# Nanobody replacements against a transporter associated domain-containing protein

The target is a transporter associated domain-containing protein from Micromonosporaceae, possibly a single domain of it.

Target sequence: MVRETDGALLLPGDFPLHDLPDVGVRLTFPLPRDYTTVAGLVLAGLGRLPTGPGDTVRLPGLTVEVVEVADRAVRRVRLRGPAAQC

Starting nanobody, numbered sequentially along the chain: EVQLVESGGGLVQAGGSLRLSCAASGFSISNYYLYWYRQAPGKEREWVAAIISAGLILYADSVKGRFTISRDNSKNTVYLQMNSLKPEDTAVYYCNVLSRSRGRDRESYWGQGTQVTVSS

Backbone model:
């Protein structure tokens, strides 16, 4: 977990969704049961395979940007928005 | 011309059901994030439900299990099925769409709203 100077939060793609409160991310919605990692949630939100850095999913109160893709997997993401700020 | 028109609101007794529709014209809803919001008298507008993608549909805690958002692309229409209605659901309901484009190409449109009143 890395907090950037503009307040964005960098996470690995395999970061568990249930651990988001531990890094100060507070969602305004219950997480669907079918997704366990940040990468899984991003892929669900994209509705397609990732194409590269810059792919973005807009959720209520949270924007998730793909930072790194390898082997068609989301390896790193950047979180922004009220849910990711304290 | 881009337009969103909500319909299906009305007066219903607690425990009842309503189905809201939001008909879009001038653009295809298939390329947009789809949202429902509501605003009760004296309160801030609050998010209710969203279709983020075919595989990701989200609900606010207060409506989960009772409300269902859906869409019919052939009719270019977003729906909100509201079951087990409570007086606390009384509000003006708005549909909202947000373009999936990045940056400055993001477009957001709102309907005029439809009144839902739930009597006890």

Every structure here, and every gain, loss or lack of change, is computed rather than measured.

## Alanine in place of Leu56, phenylalanine in place of Leu58

With Ala56 and Phe58 in the binder's CDR2 loop, the modelled interface deteriorates sharply. The original leucines cover a largely nonpolar target patch that includes Phe29, Pro32, Leu41 and Pro60. The variant cannot be placed reliably, and neither replacement can be blamed alone. Both leucines stay.

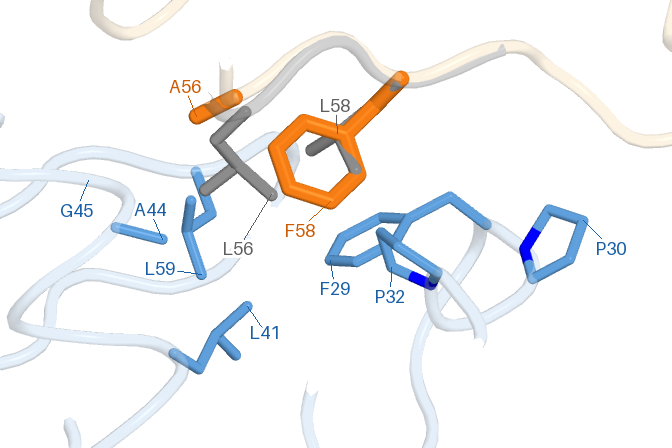
Binder Ala56 and Phe58 laid onto the earlier pose near target Phe29, Pro32 and Leu41, with old side chains gray, new ones orange and target residues blue. Only one of the repeated predictions is pictured each time, with dashes for its possible hydrogen bonds; the description keeps to bonds found in a majority of the models.

## Leucine in place of Ile52, glutamine in place of Arg106

Giving the binder Leu52 and Gln106 is expected to hurt greatly. Binder Ile52 rests against target Gly45 and Leu59, while Arg106 in CDR3 lies near the target's Arg58. Removing one of two neighbouring positive charges sounds attractive, but this pair yields no dependable pose and is dropped.

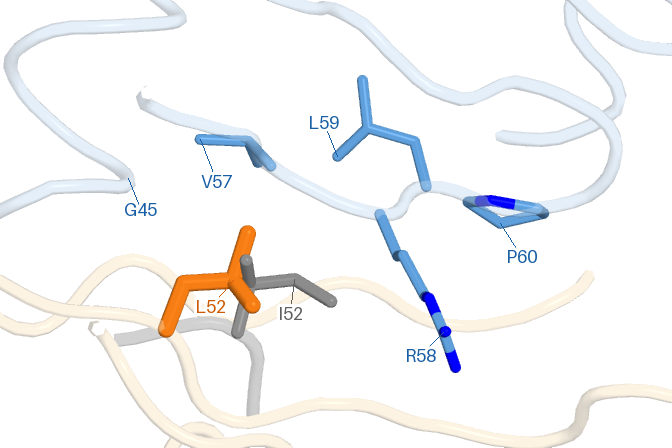
Leucine in place of binder Ile52, near target Gly45 and Leu59.

## Tryptophan in place of Tyr35

The predicted effect of Trp35 in the binder's CDR1 is positive. Tyrosine only grazes target Arg58, whereas tryptophan lies against target Leu59 and Pro60. Its larger ring probably covers nonpolar surface beyond tyrosine's reach. This variant becomes the best design so far.

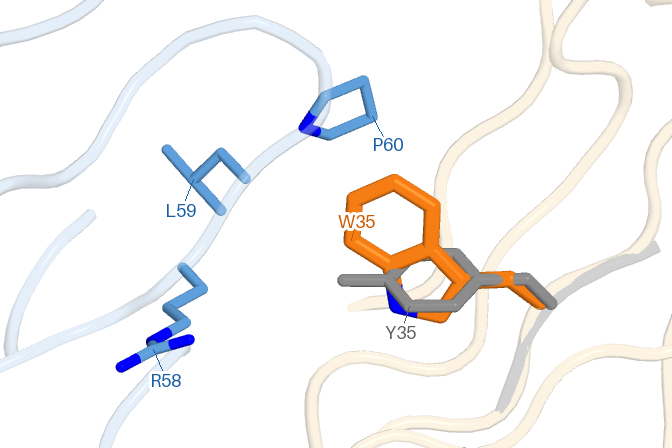
Tryptophan in place of binder Tyr35, beside target Arg58, Leu59 and Pro60.

## Tyrosine in place of Leu56

A nanobody adding Tyr56 is expected to be a much weaker binder. Its Leu56 touches target Leu41, Ala44 and Gly45, on a helix. A bulkier ring may not fit in this design, though there is no trustworthy pose to confirm that. Leucine is retained.

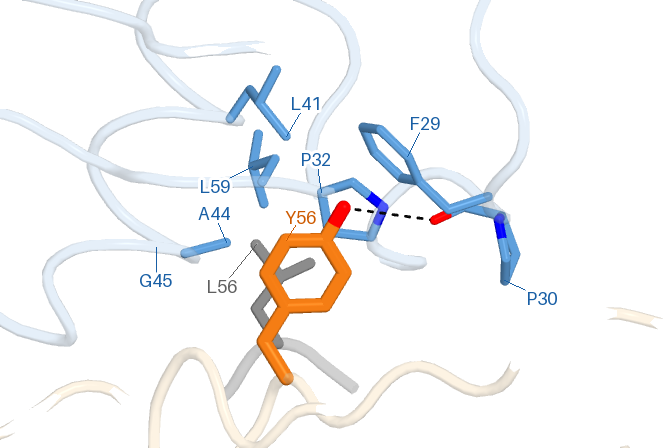
Tyrosine in place of binder Leu56, near target Leu41, Ala44 and Gly45.

## Glutamine in place of Tyr33, glutamate in place of Ser108

The modelled interaction gets stronger with binder Gln33 and Glu108. In CDR1, glutamine preserves tyrosine's hydrogen bond to the backbone of target Arg58 and also touches target Val57. In CDR3, glutamate forms a salt bridge with Arg58 where serine has no lasting contact.

Binder Tyr37 and Asn96 also gain hydrogen bonds to that arginine, while binder Leu56 loses touch with target Leu41 and Gly45. Surrounding the charge with polar partners plausibly explains the gain, though the replacements' shares cannot be separated. Both carry forward.

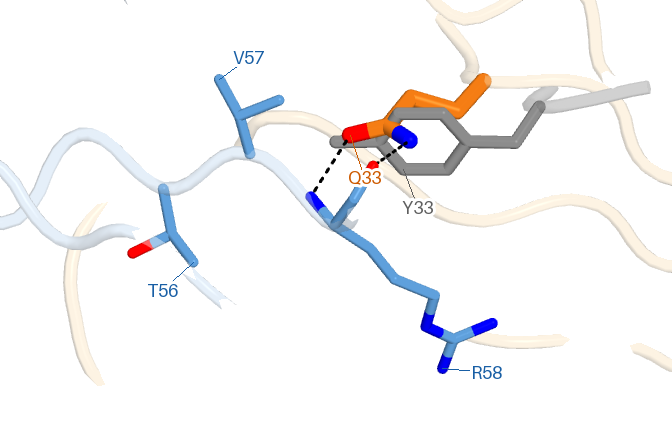
Glutamine in place of binder Tyr33, beside target Thr56, Val57 and Arg58.

## Tyrosine in place of Leu56, alongside Gln33 and Glu108

In this background, binder Tyr56 is expected to help. Leucine now reaches only target Pro32 and Ala44. Tyrosine keeps both, adds target Leu41 and Leu59, and hydrogen-bonds to the backbone of target Pro30. The preceding replacements may have shifted the binder enough to admit the ring, a reminder that a replacement's effect depends on its background. Tyr56 is kept.

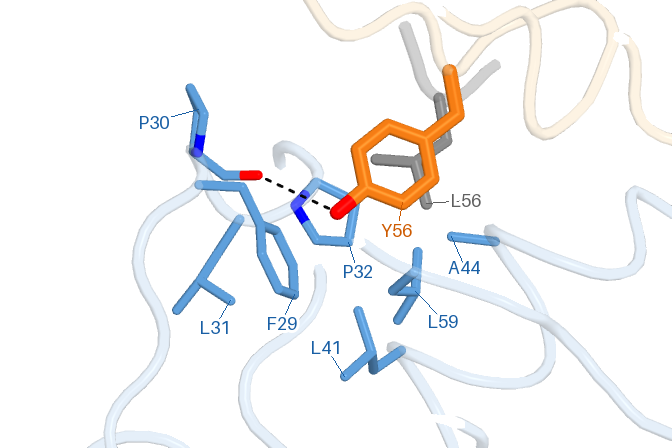
Tyrosine in place of binder Leu56, among target Pro30, Pro32, Leu41 and Leu59.

## Tyrosine in place of Leu58, glutamine in place of Asn96

Binder Tyr58 and Gln96 together have a strongly negative predicted effect. Leu58 ordinarily meets target Phe29 and Pro60, and Asn96 hydrogen-bonds to target Arg58. Enlarging both could disturb either contact, but the variant's placement is too uncertain to tell. Neither is adopted.

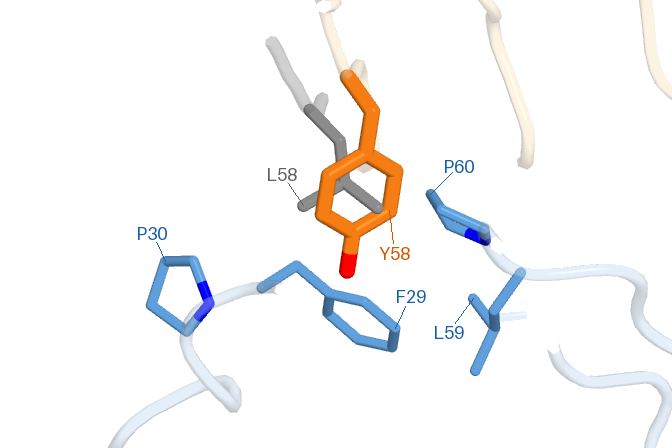
Tyrosine in place of binder Leu58, near target Phe29 and Pro60.

## Tryptophan in place of Tyr56, leucine in place of Arg102

The modelled interaction is about as strong with binder Trp56 and Leu102. Tryptophan gives up the hydrogen bond to target Pro30 but adds contact with target Phe29 and Gly45. Leucine, in CDR3, likewise trades a hydrogen bond to the backbone of target Pro53 for packing. The exchanges may balance out, and the best design so far stands.

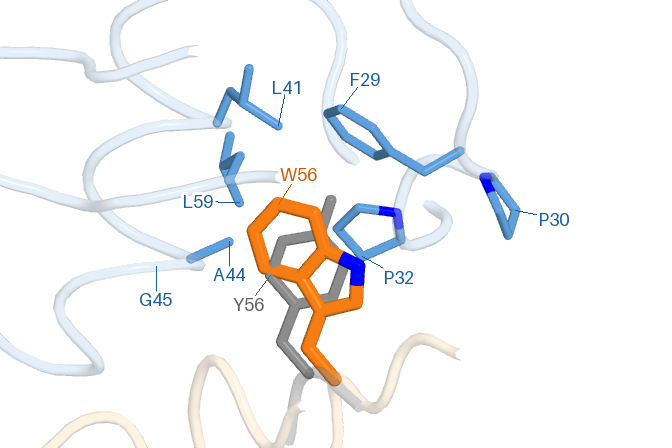
Tryptophan in place of binder Tyr56, among target Phe29, Pro32, Leu41 and Gly45.

## Leucine in place of Ile52

On its own, binder Leu52 makes the modelled interaction much weaker. It still touches target Gly45 and Leu59, but its neighbours rearrange. Binder Ser53 moves its hydrogen bonding from target Ala44 to Gly45, and binder Tyr56 loses target Pro30 and Leu41. Moving the side chain's branch point seems to unsettle CDR2, so isoleucine stays.

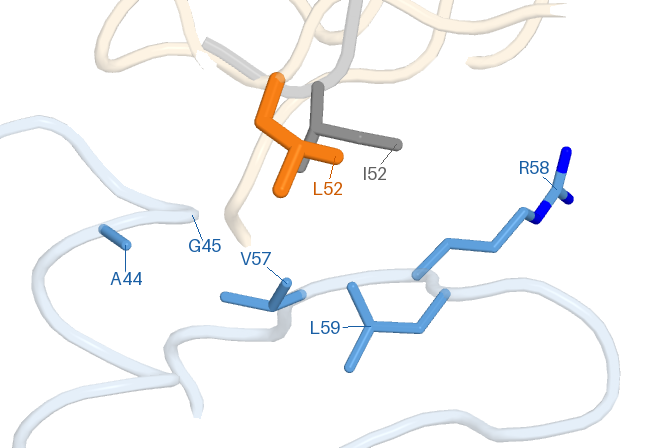
Leucine in place of binder Ile52, beside target Ala44, Gly45 and Leu59.

## Lysine in place of Trp35, asparagine in place of Arg100

Introducing Lys35 and Asn100 into the binder is expected to hurt badly. Trp35 covers target Arg58, Leu59 and Pro60, and Arg100 leans on target Leu46. Lysine could bring a positive charge near Arg58, and asparagine may be too short, but no reliable pose tests either idea. Both are discarded.

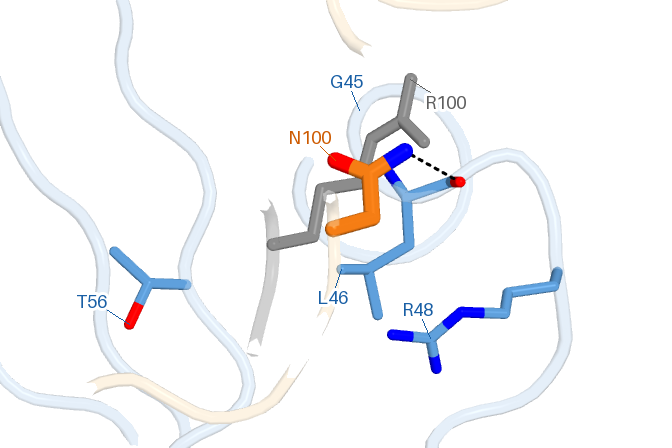
Asparagine in place of binder Arg100, near target Gly45, Leu46 and Thr56.

## Phenylalanine in place of Leu58

The modelled interface deteriorates greatly with binder Phe58 alone. The ring keeps target Pro60 but exchanges Phe29 for Pro30 and Leu59. Further away, binder Trp35 and Asn96 lose target Arg58, and binder Gln33 loses target Val57. The added bulk may nudge the binder out of position. Leucine remains.

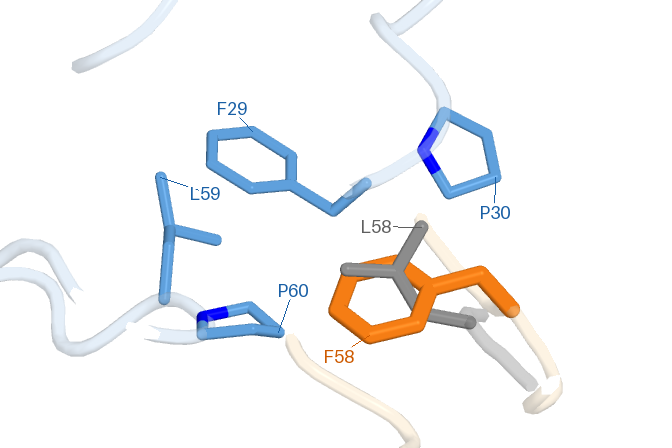
Phenylalanine in place of binder Leu58, beside target Phe29, Pro30, Leu59 and Pro60.

## Tyrosine in place of Leu58

The predicted effect of binder Tyr58 alone is strongly negative. It adds target Pro30 to leucine's contacts, while binder Tyr56 loses its hydrogen bond to that proline. As with phenylalanine, a ring here appears to fit only at other residues' expense, and the variant is set aside.

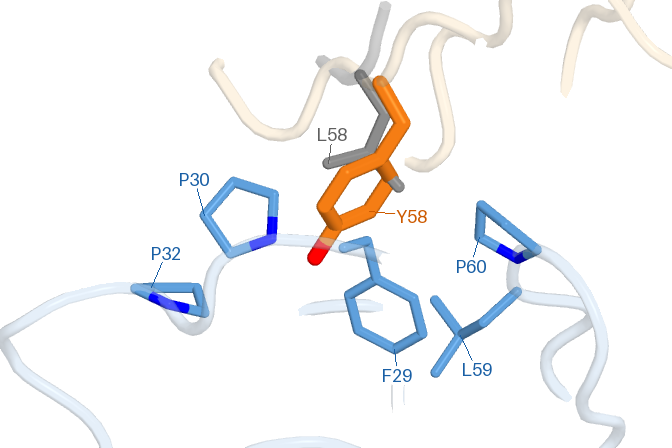
Tyrosine in place of binder Leu58, near target Phe29, Pro30 and Pro60.

## Aspartate in place of Gln33

With Asp33, the nanobody is expected to be a far weaker binder. An acid near target Arg58 might look ideal, but glutamine's hydrogen bond goes to that residue's backbone. Aspartate is shorter than glutamine or tyrosine and lacks their side-chain hydrogen-bond donor, so it may miss this contact. No credible pose emerges to check, and Gln33 stays.

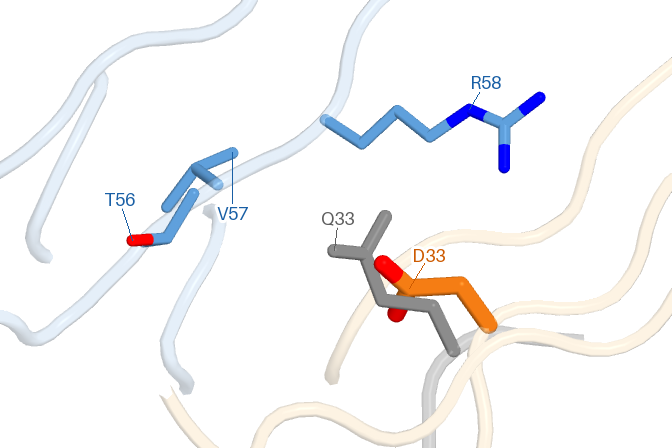
Aspartate in place of binder Gln33, beside target Val57 and Arg58.

## Valine in place of Ile52

Binder Val52 is expected to make little difference. It touches target Gly45 and Leu59 just as isoleucine does. Both branch at the beta carbon, unlike leucine, suggesting that shape matters more than size here. The best design so far keeps Ile52.

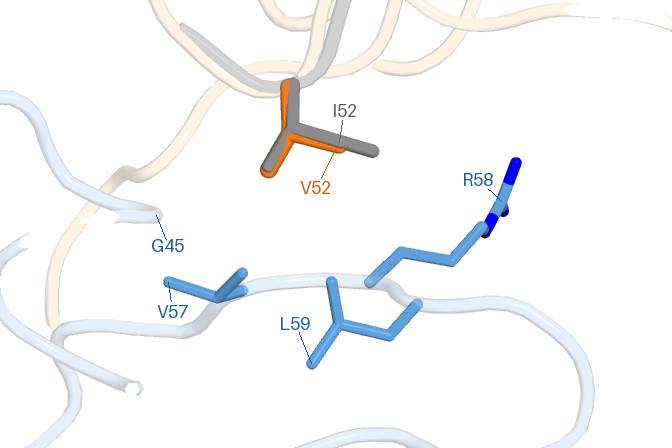
Valine in place of binder Ile52, near target Gly45 and Leu59.

## Lysine in place of Arg100

The modelled interface improves with Lys100 in the binder's CDR3. Arginine simply rests on target Leu46. Lysine keeps that contact and hydrogen-bonds to the backbones of target Gly45 and Leu46, while its own backbone pairs with that of target Thr56. Its compact charged tip probably suits the carbonyls at the helix end. Lys100 carries forward.

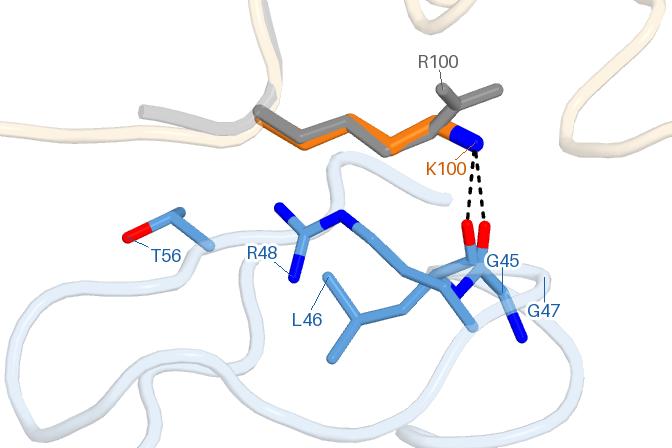
Lysine in place of binder Arg100, beside target Gly45, Leu46 and Thr56.

## Glutamate in place of Tyr56, glycine in place of Arg102

Binder Glu56 and Gly102 make the modelled interaction far weaker. Glutamate puts a charge where tyrosine covers nonpolar surface. Glycine removes the arginine that now forms a salt bridge with target Glu65, and may loosen CDR3. Either could explain why the variant finds no convincing position, and neither is kept.

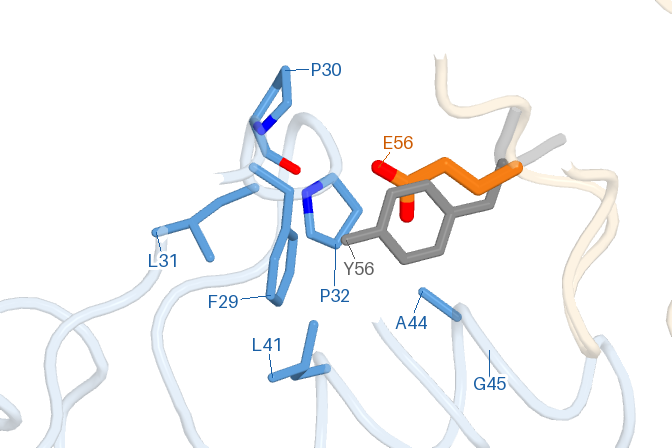
Glutamate in place of binder Tyr56, laid onto the earlier pose near target Pro30, Pro32 and Leu41.

## Tyrosine in place of Leu98

The predicted effect of Tyr98 in the binder's CDR3 is roughly neutral. It retains leucine's contact with target Arg58 and adds target Thr56, but binder Lys100 loses its hydrogen bond to target Gly45. Gain and loss may cancel, and Leu98 stays.

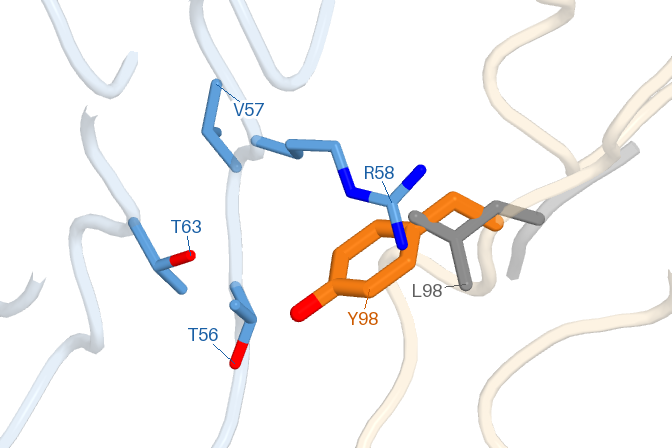
Tyrosine in place of binder Leu98, near target Thr56 and Arg58.

## The overall design and what the predictions favor

The best design overall carries Gln33, Trp35, Tyr56, Lys100 and Glu108, and is expected to be a much stronger binder than the starting nanobody.

Final sequence: EVQLVESGGGLVQAGGSLRLSCAASGFSISNYQLWWYRQAPGKEREWVAAIISAGYILYADSVKGRFTISRDNSKNTVYLQMNSLKPEDTAVYYCNVLSKSRGRDREEYWGQGTQVTVSS

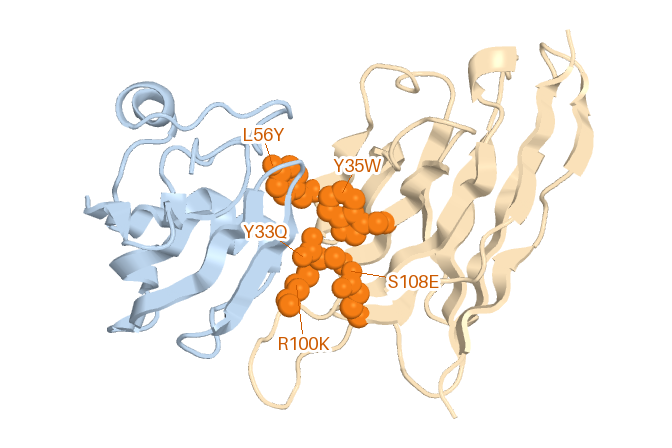
The whole final complex, with the target pale blue, the binder pale orange and side chains that differ from the start as orange spheres.

The predictions favor a binder that surrounds target Arg58, with glutamine at binder position 33 reaching its backbone, Asn96 and an acidic residue at 108 as polar partners, and leucine or tyrosine at 98 alongside. On the nonpolar patch, they favor binder Trp35 over target Leu59 and Pro60, and an aromatic residue at binder position 56, with tyrosine helping only once Gln33 and Glu108 are present. In CDR3, they favor Lys100 against the backbone at the target's helix end, with binder Arg102 reaching target Glu65.

They also favor keeping a beta-branched side chain at binder position 52 and leucine at 58. The clearest things to avoid in the binder are leucine at 52, phenylalanine or tyrosine at 58, and aspartate at 33. Charges at 35 or 56 look unfavorable too, although that evidence comes only from paired replacements.